The site on this thioredoxin poses a problem of mixed chemistry. Built largely from loops, it sets aromatic rings, methionines and prolines beside acidic side chains and exposed backbone. A binder has to cover the nonpolar surface while compensating any polar group that it takes out of water.

Target sequence: MAENLDESTFHQTLKDTDLALVDFWAEWCMPCKMLEPVLAEVEKEMSGKLKFFRLNVDENPNIASEYGIEGIPTLIVFKQGKPLNAIVGFRPKAQLEKDINESIN

Starting design, a helical minibinder of 81 residues: MDEEMLREYDELVRRVERFARRNGASDDEIRRFMRIMLGRGQRIILEDYLREYPPDRRRRKFEEFLRLHEEFLYRRFARRR

Co-folded model of the target and the binder:
Amino acid sequence: MAENLDESTFHQTLKDTDLALVDFWAEWCMPCKMLEPVLAEVEKEMSGKLKFFRLNVDENPNIASEYGIEGIPTLIVFKQGKPLNAIVGFRPKAQLEKDINESIN
Amino acid sequence: MDEEMLREYDELVRRVERFARRNGASDDEIRRFMRIMLGRGQRIILEDYLREYPPDRRRRKFEEFLRLHEEFLYRRFARRR
């Protein structure tokens, strides 16, 4: 399972990471739970290209507000702390991999 | 989603809100929940989910979605004993 970030670790961790994907989620979000196994498979195949993190929007409302999270799940791809692209809503594995590759290339 | 589905979805969210308040959820937690669940982004996500199904199955899939989501949300907000 990808590491959960919080208000104290979010910005520094992403600044220190070349390419990262952050999964914005909440415990009450059923599609977020459905996405977890898909992300685990994608991470196994793509961890050499980018690092995977999670951010719980209930526990970290200021971070969620900073990035304008209006629906979950939302995945944001970051490069050295800068957001490159957002993937909103559930995606099956193949589509998610395609979307991530398009964001980093 | 047609207007009837939107009203049903909104009613589900408001039933969960009332349940959560009775079970001790904080005002801030409820505010964040309501903002996301009744917001445009979450409705778009639901619409995209339904578009994966043929039009003649969407009402049934929507009703299934509502039932499972409501059950999940009640468990999320139930007080632990």

All structures and changes in binding here are computed predictions, not laboratory measurements. Each trial makes replacements in the working design, the best binder up to that point.

## Trial 1: positions 42, 76, 77

The variant carrying Q42->L, R76->Q and F77->H is predicted to bind far less tightly than the starting design, which is kept. No reliable pose emerges. Binder Q42 originally hydrogen-bonds to the backbone of target I72, and binder R76 forms a salt bridge with target D58. Leucine cannot supply that hydrogen bond and glutamine has no charge, so either loss may contribute.

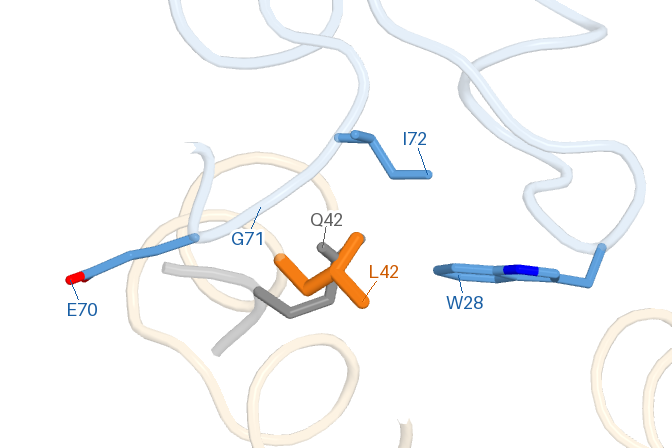
Q42->L near target W28, G71 and I72, with the old side chain gray, the new one orange and target residues blue. Only one of the repeated predictions is pictured each time, with dashes for its possible hydrogen bonds; the text goes by what most predictions agree on, which may be fewer bonds.

## Trial 2: positions 35, 37, 73

With R35->E, M37->L and L73->A introduced, predicted affinity falls, and the variant is set aside. Its placement is uncertain. In the working design, M37 and L73 both rest against target W28, so shorter side chains may leave that indole less well covered.

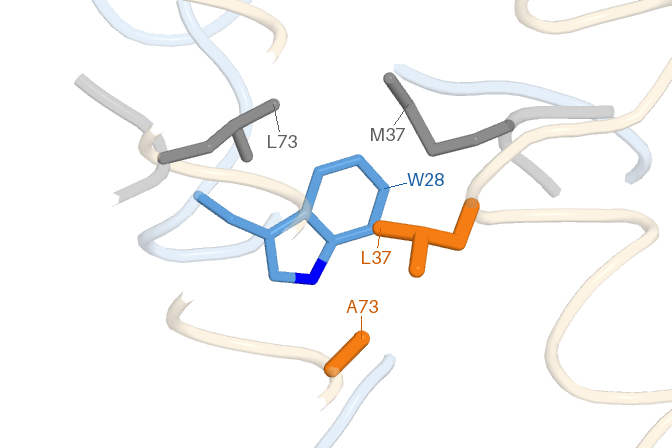
M37->L and L73->A beside target W28.

## Trial 3: positions 36, 41

Prediction places I36->L with G41->T above the working design, and both are carried forward. Leucine keeps the contact with target W28 and adds target E70 and G71. Threonine packs against the same two loop residues, which glycine only grazed. Binder Y49 also gains target P31 and M34, while binder E29 no longer sits near the like charge of target D58. Fuller packing plausibly outweighs the loss of binder R32's backbone hydrogen bond, though neither replacement can be credited alone.

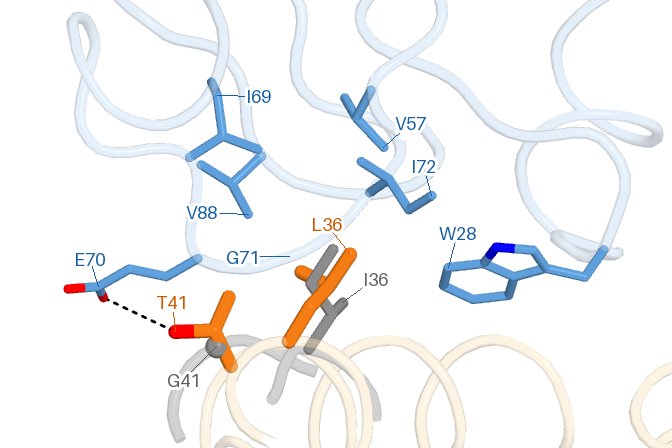
I36->L and G41->T with target W28, E70 and G71.

## Trial 4: positions 37, 42

The complex formed with M37->F and Q42->Y is predicted to be weaker, so the working design stands. Both new rings touch target W28, as the old side chains did. Tyrosine, however, gives up glutamine's contact with target G71 and its hydrogen bond to the target I72 backbone, a likely cost.

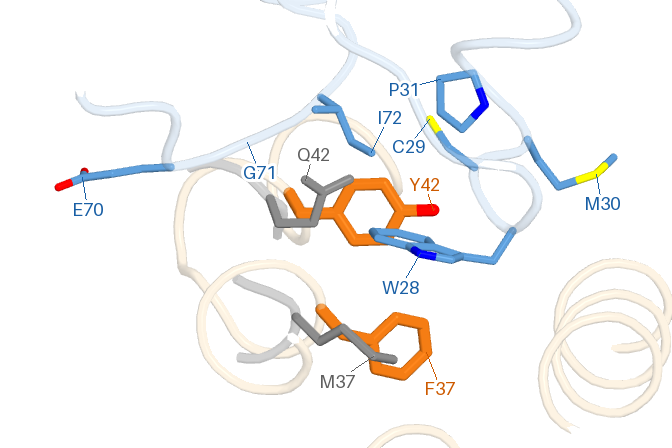
Q42->Y and M37->F among target W28, G71 and I72.

## Trial 5: positions 37, 49

With M37->F and Y49->E in place, computed affinity drops steeply, and neither is kept. Binder Y49 lies across target M30, P31 and M34, a nonpolar patch where a carboxylate would probably pay heavily for shedding water. The variant has no dependable pose in which to check this.

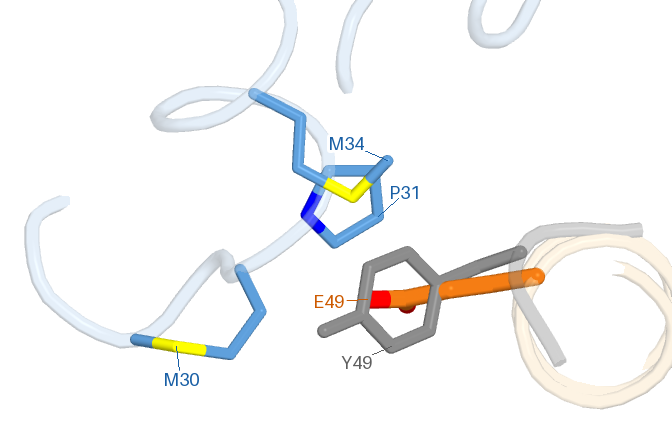
Y49->E facing target M30, P31 and M34.

## Trial 6: positions 45, 72

Modelling ranks I45->T with F72->W below the working design, which is retained. Isoleucine contacts target P31, G71, I72, V88 and G89. Threonine hydrogen-bonds to the target I72 backbone but packs only against G89, while tryptophan keeps target W28 and adds E27. The new interactions apparently do not repay the lost nonpolar packing.

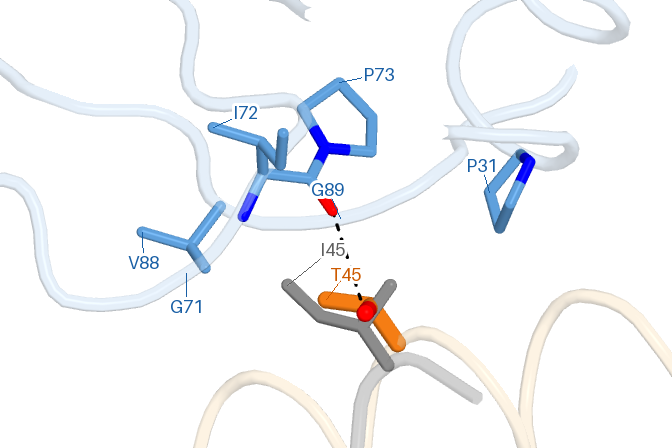
I45->T among target P31, I72, V88 and G89.

## Trial 7: positions 64, 76

The E64->R and R76->M variant is expected to bind much less tightly and is discarded. It finds no convincing position on the target. Binder E64 only brushes target M30, whereas binder R76 pairs with target D58. Removing that salt bridge may matter, but so may the charge reversal at position 64.

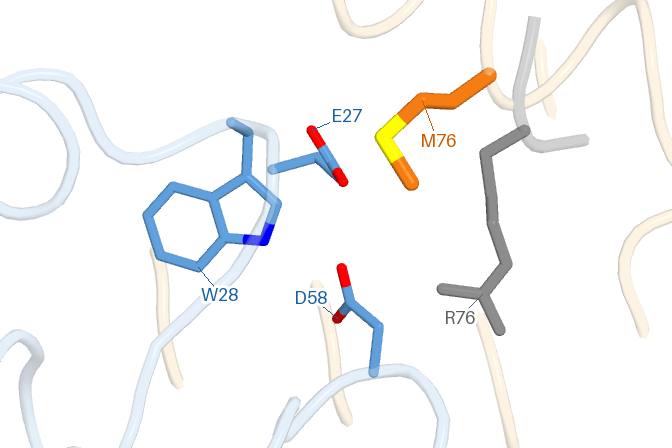
R76->M near target E27, W28 and D58.

## Trial 8: positions 33, 37, 68

After F33->Y, M37->W and L68->G, predicted affinity declines, and the working design stays. Tryptophan reaches target V57 as well as W28, but binder L36 loses target W28 and binder T41 loses target G71, perhaps through crowding. Glycine gives up leucine's contact with target M30 and may loosen its helix. The tyrosine finds no lasting partner.

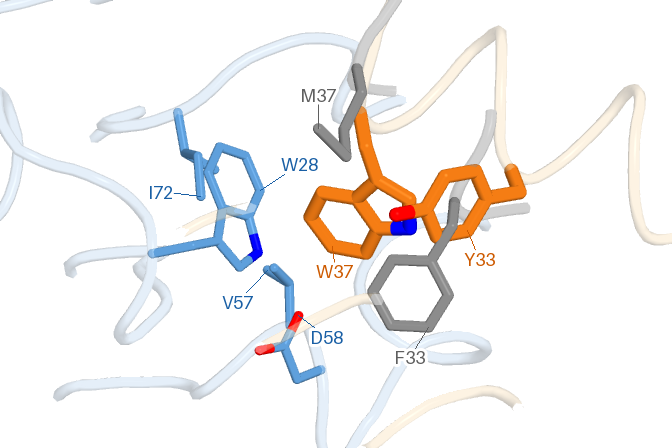
M37->W and F33->Y near target W28, V57 and D58.

## Trial 9: positions 32, 49, 68

Computation puts R32->K, Y49->E and L68->D far below the working design, and none is adopted. The bound arrangement is unresolved. Binder Y49 and L68 both cover target M30, so two acids in their place probably suit that thioether poorly.

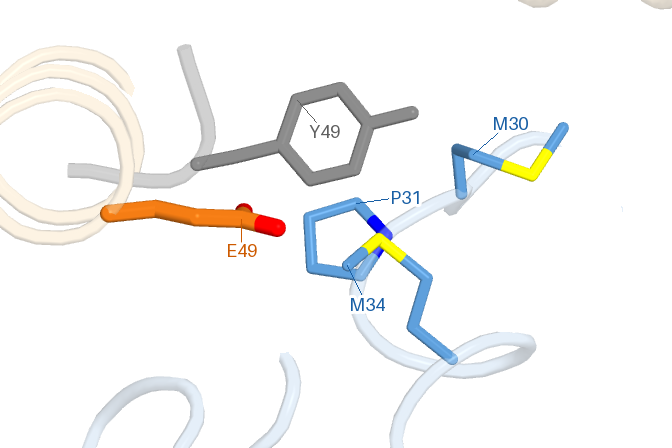
Y49->E beside target M30, P31 and M34.

## Trial 10: positions 36, 49, 72

The complex bearing L36->S, Y49->R and F72->V is predicted to be much weaker, with no trustworthy pose, and the variant is dropped. Binder L36 and F72 both contact target W28. Shrinking them while bringing a charge to the target's methionine patch probably undermines two nonpolar regions at once.

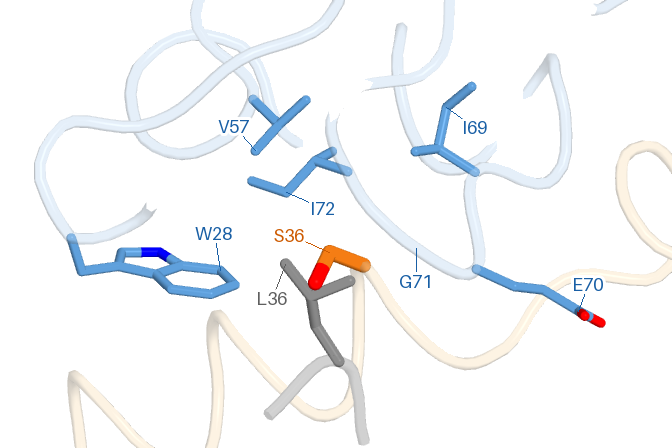
L36->S with target W28, E70 and G71.

## Trial 11: positions 33, 49, 76

With F33->L, Y49->F and R76->L introduced, predicted affinity holds about steady, and the working design is unchanged. Phenylalanine preserves the contacts with target M30, P31 and M34 and adds F90, suggesting that the ring matters more than tyrosine's hydroxyl. Neither leucine engages the target steadily. The salt bridge to target D58 is therefore dispensable, at least in this combination.

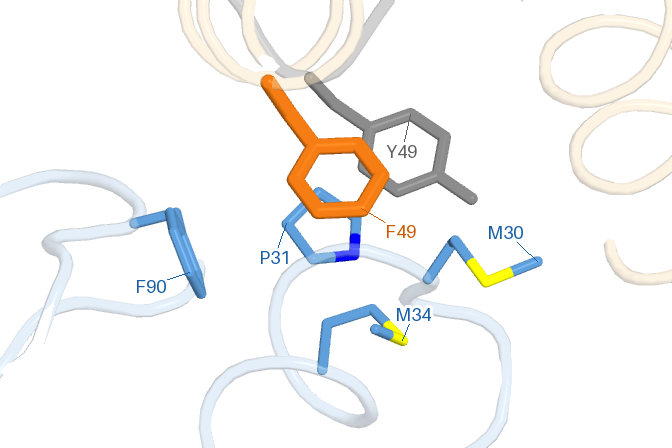
Y49->F against target M30, P31, M34 and F90.

## Trial 12: positions 52, 72

Prediction places E52->Y with F72->H far above the working design, and both are adopted. Glutamate scarcely reached target M34, whereas tyrosine lies against both M34 and F90. Histidine keeps phenylalanine's contact with target W28 and adds a hydrogen bond to target D58. Binder R35 also gains a salt bridge with target E70. Each ring seems well matched to its surroundings, but their shares cannot be separated.

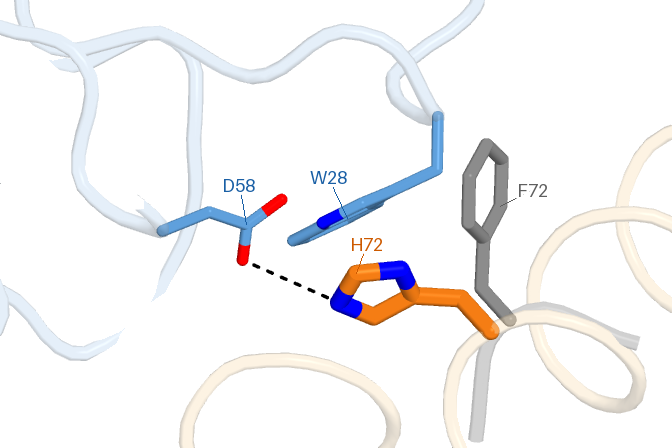
F72->H beside target W28 and D58, with the old binder laid onto the new pose.

## Trial 13: positions 53, 61, 68

The variant with Y53->F, K61->A and L68->I is predicted to bind more tightly and becomes the working design. Isoleucine retains target M30 and also reaches W28, a possible source of the gain. Position 53 loses its contact with target M34, and position 61 its marginal one with target M30, so contacts do not explain any benefit from those two.

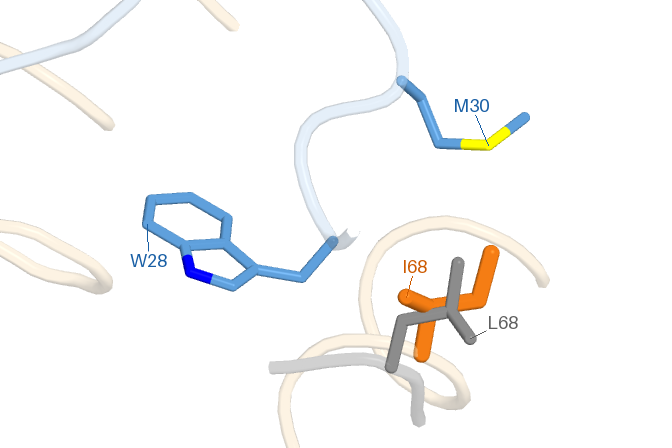
L68->I with target W28 and M30.

## Trial 14: positions 36, 37

With L36->F and M37->P, modelled affinity falls sharply, and both are rejected. Their contacts change little, apart from the loss of target V57 at position 36, and hardly account for so large a fall. Proline lacks a backbone NH and may disturb the binder's second helix.

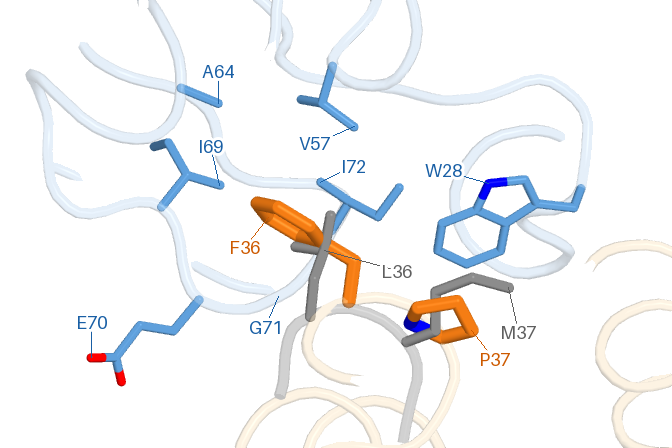
L36->F and M37->P near target W28, V57 and I69.

## Trial 15: positions 45, 64, 76

Modelling ranks I45->T, E64->D and R76->M far below the working design, which stands. No clear pose is obtained. The replacements put at risk isoleucine's broad packing, glutamate's reach to target M30 and arginine's salt bridge with target D58, and these costs may accumulate.

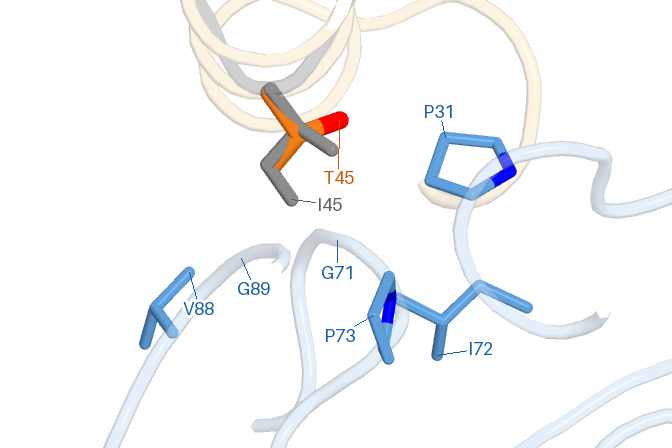
I45->T near target P31, G71, I72 and V88.

## Trial 16: positions 42, 49, 65

The complex with Q42->F, Y49->E and F65->M is expected to be far weaker, and the variant is not kept. Its geometry is uncertain. Phenylalanine cannot reproduce glutamine's hydrogen bond to target I72, and the other replacements remove two rings from target P31. Any of these could contribute.

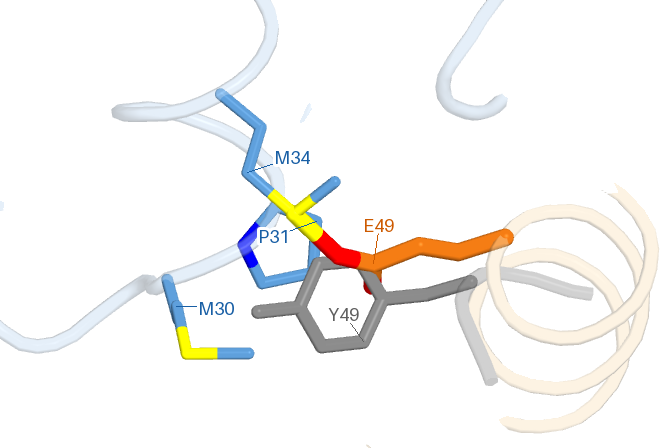
Y49->E opposite target M30, P31 and M34.

## Trial 17: positions 36, 49

With L36->R and Y49->L introduced, predicted affinity falls a long way, and the working design remains. Binder L36 touches target W28, V57, I69, E70 and G71, of which arginine keeps only W28. Leucine at position 49 trades target M30 for F90, and binder E64 and I68 lose target M30 and W28, respectively. A poor fit for the long, charged arginine is one likely cause.

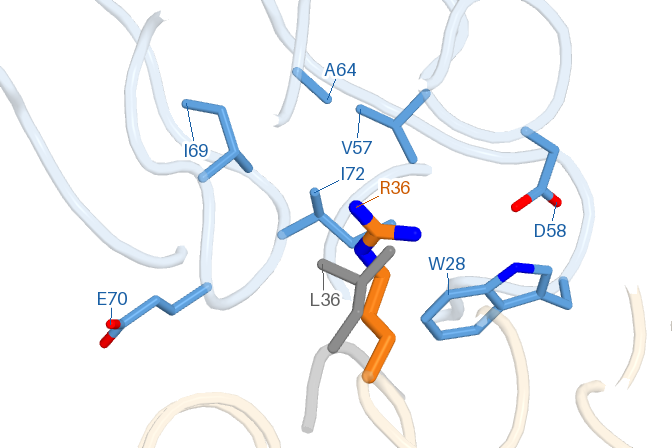
L36->R among target W28, V57, I69 and E70.

## What the target wants

The best design overall comes from trial 13 and is predicted to bind far better than the start. It carries I36->L, G41->T, E52->Y, Y53->F, K61->A, L68->I and F72->H.

Final sequence: MDEEMLREYDELVRRVERFARRNGASDDEIRRFMRLMLGRTQRIILEDYLRYFPPDRRRRAFEEFLRIHEEHLYRRFARRR

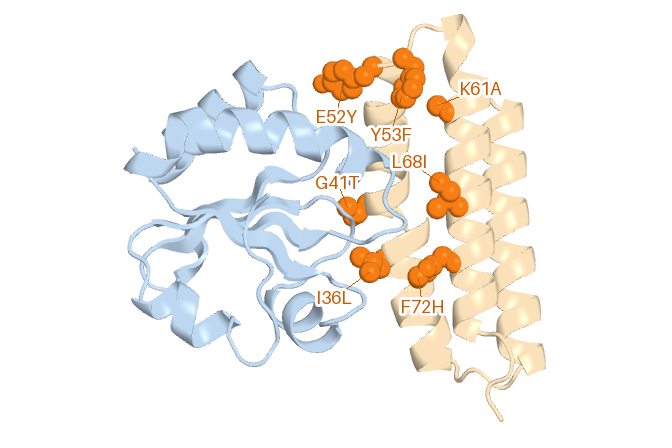
The final complex, with the target pale blue, the binder pale orange and side chains that differ from the start as orange spheres.

The predictions favor nonpolar cover over adjoining parts of the site. Target W28 is surrounded by binder L36, M37, I68, H69 and H72. Leucine at position 36 and threonine at 41 also meet the target loop at E70 and G71, while isoleucine at 45 spans from target P31 to V88. An aromatic ring at binder position 49, tyrosine or apparently phenylalanine, suits target M30, P31 and M34. Tyrosine at 52 extends the cover, settling on target F90 and P92 in the final complex.

Polar groups are favored where they have partners: glutamine at binder position 42 for the target I72 backbone, and histidine at 72 for target D58. Binder R76 also pairs with that aspartate, but seems less essential.

The predictions disfavor variants that place charge at binder positions 36, 49 or 68, shrink the side chains at 36, 45 or 68, or remove the hydrogen bond at 42. The same holds for those with a bulky ring or proline at 37. Because replacements were always made together, these preferences are inferences from combinations.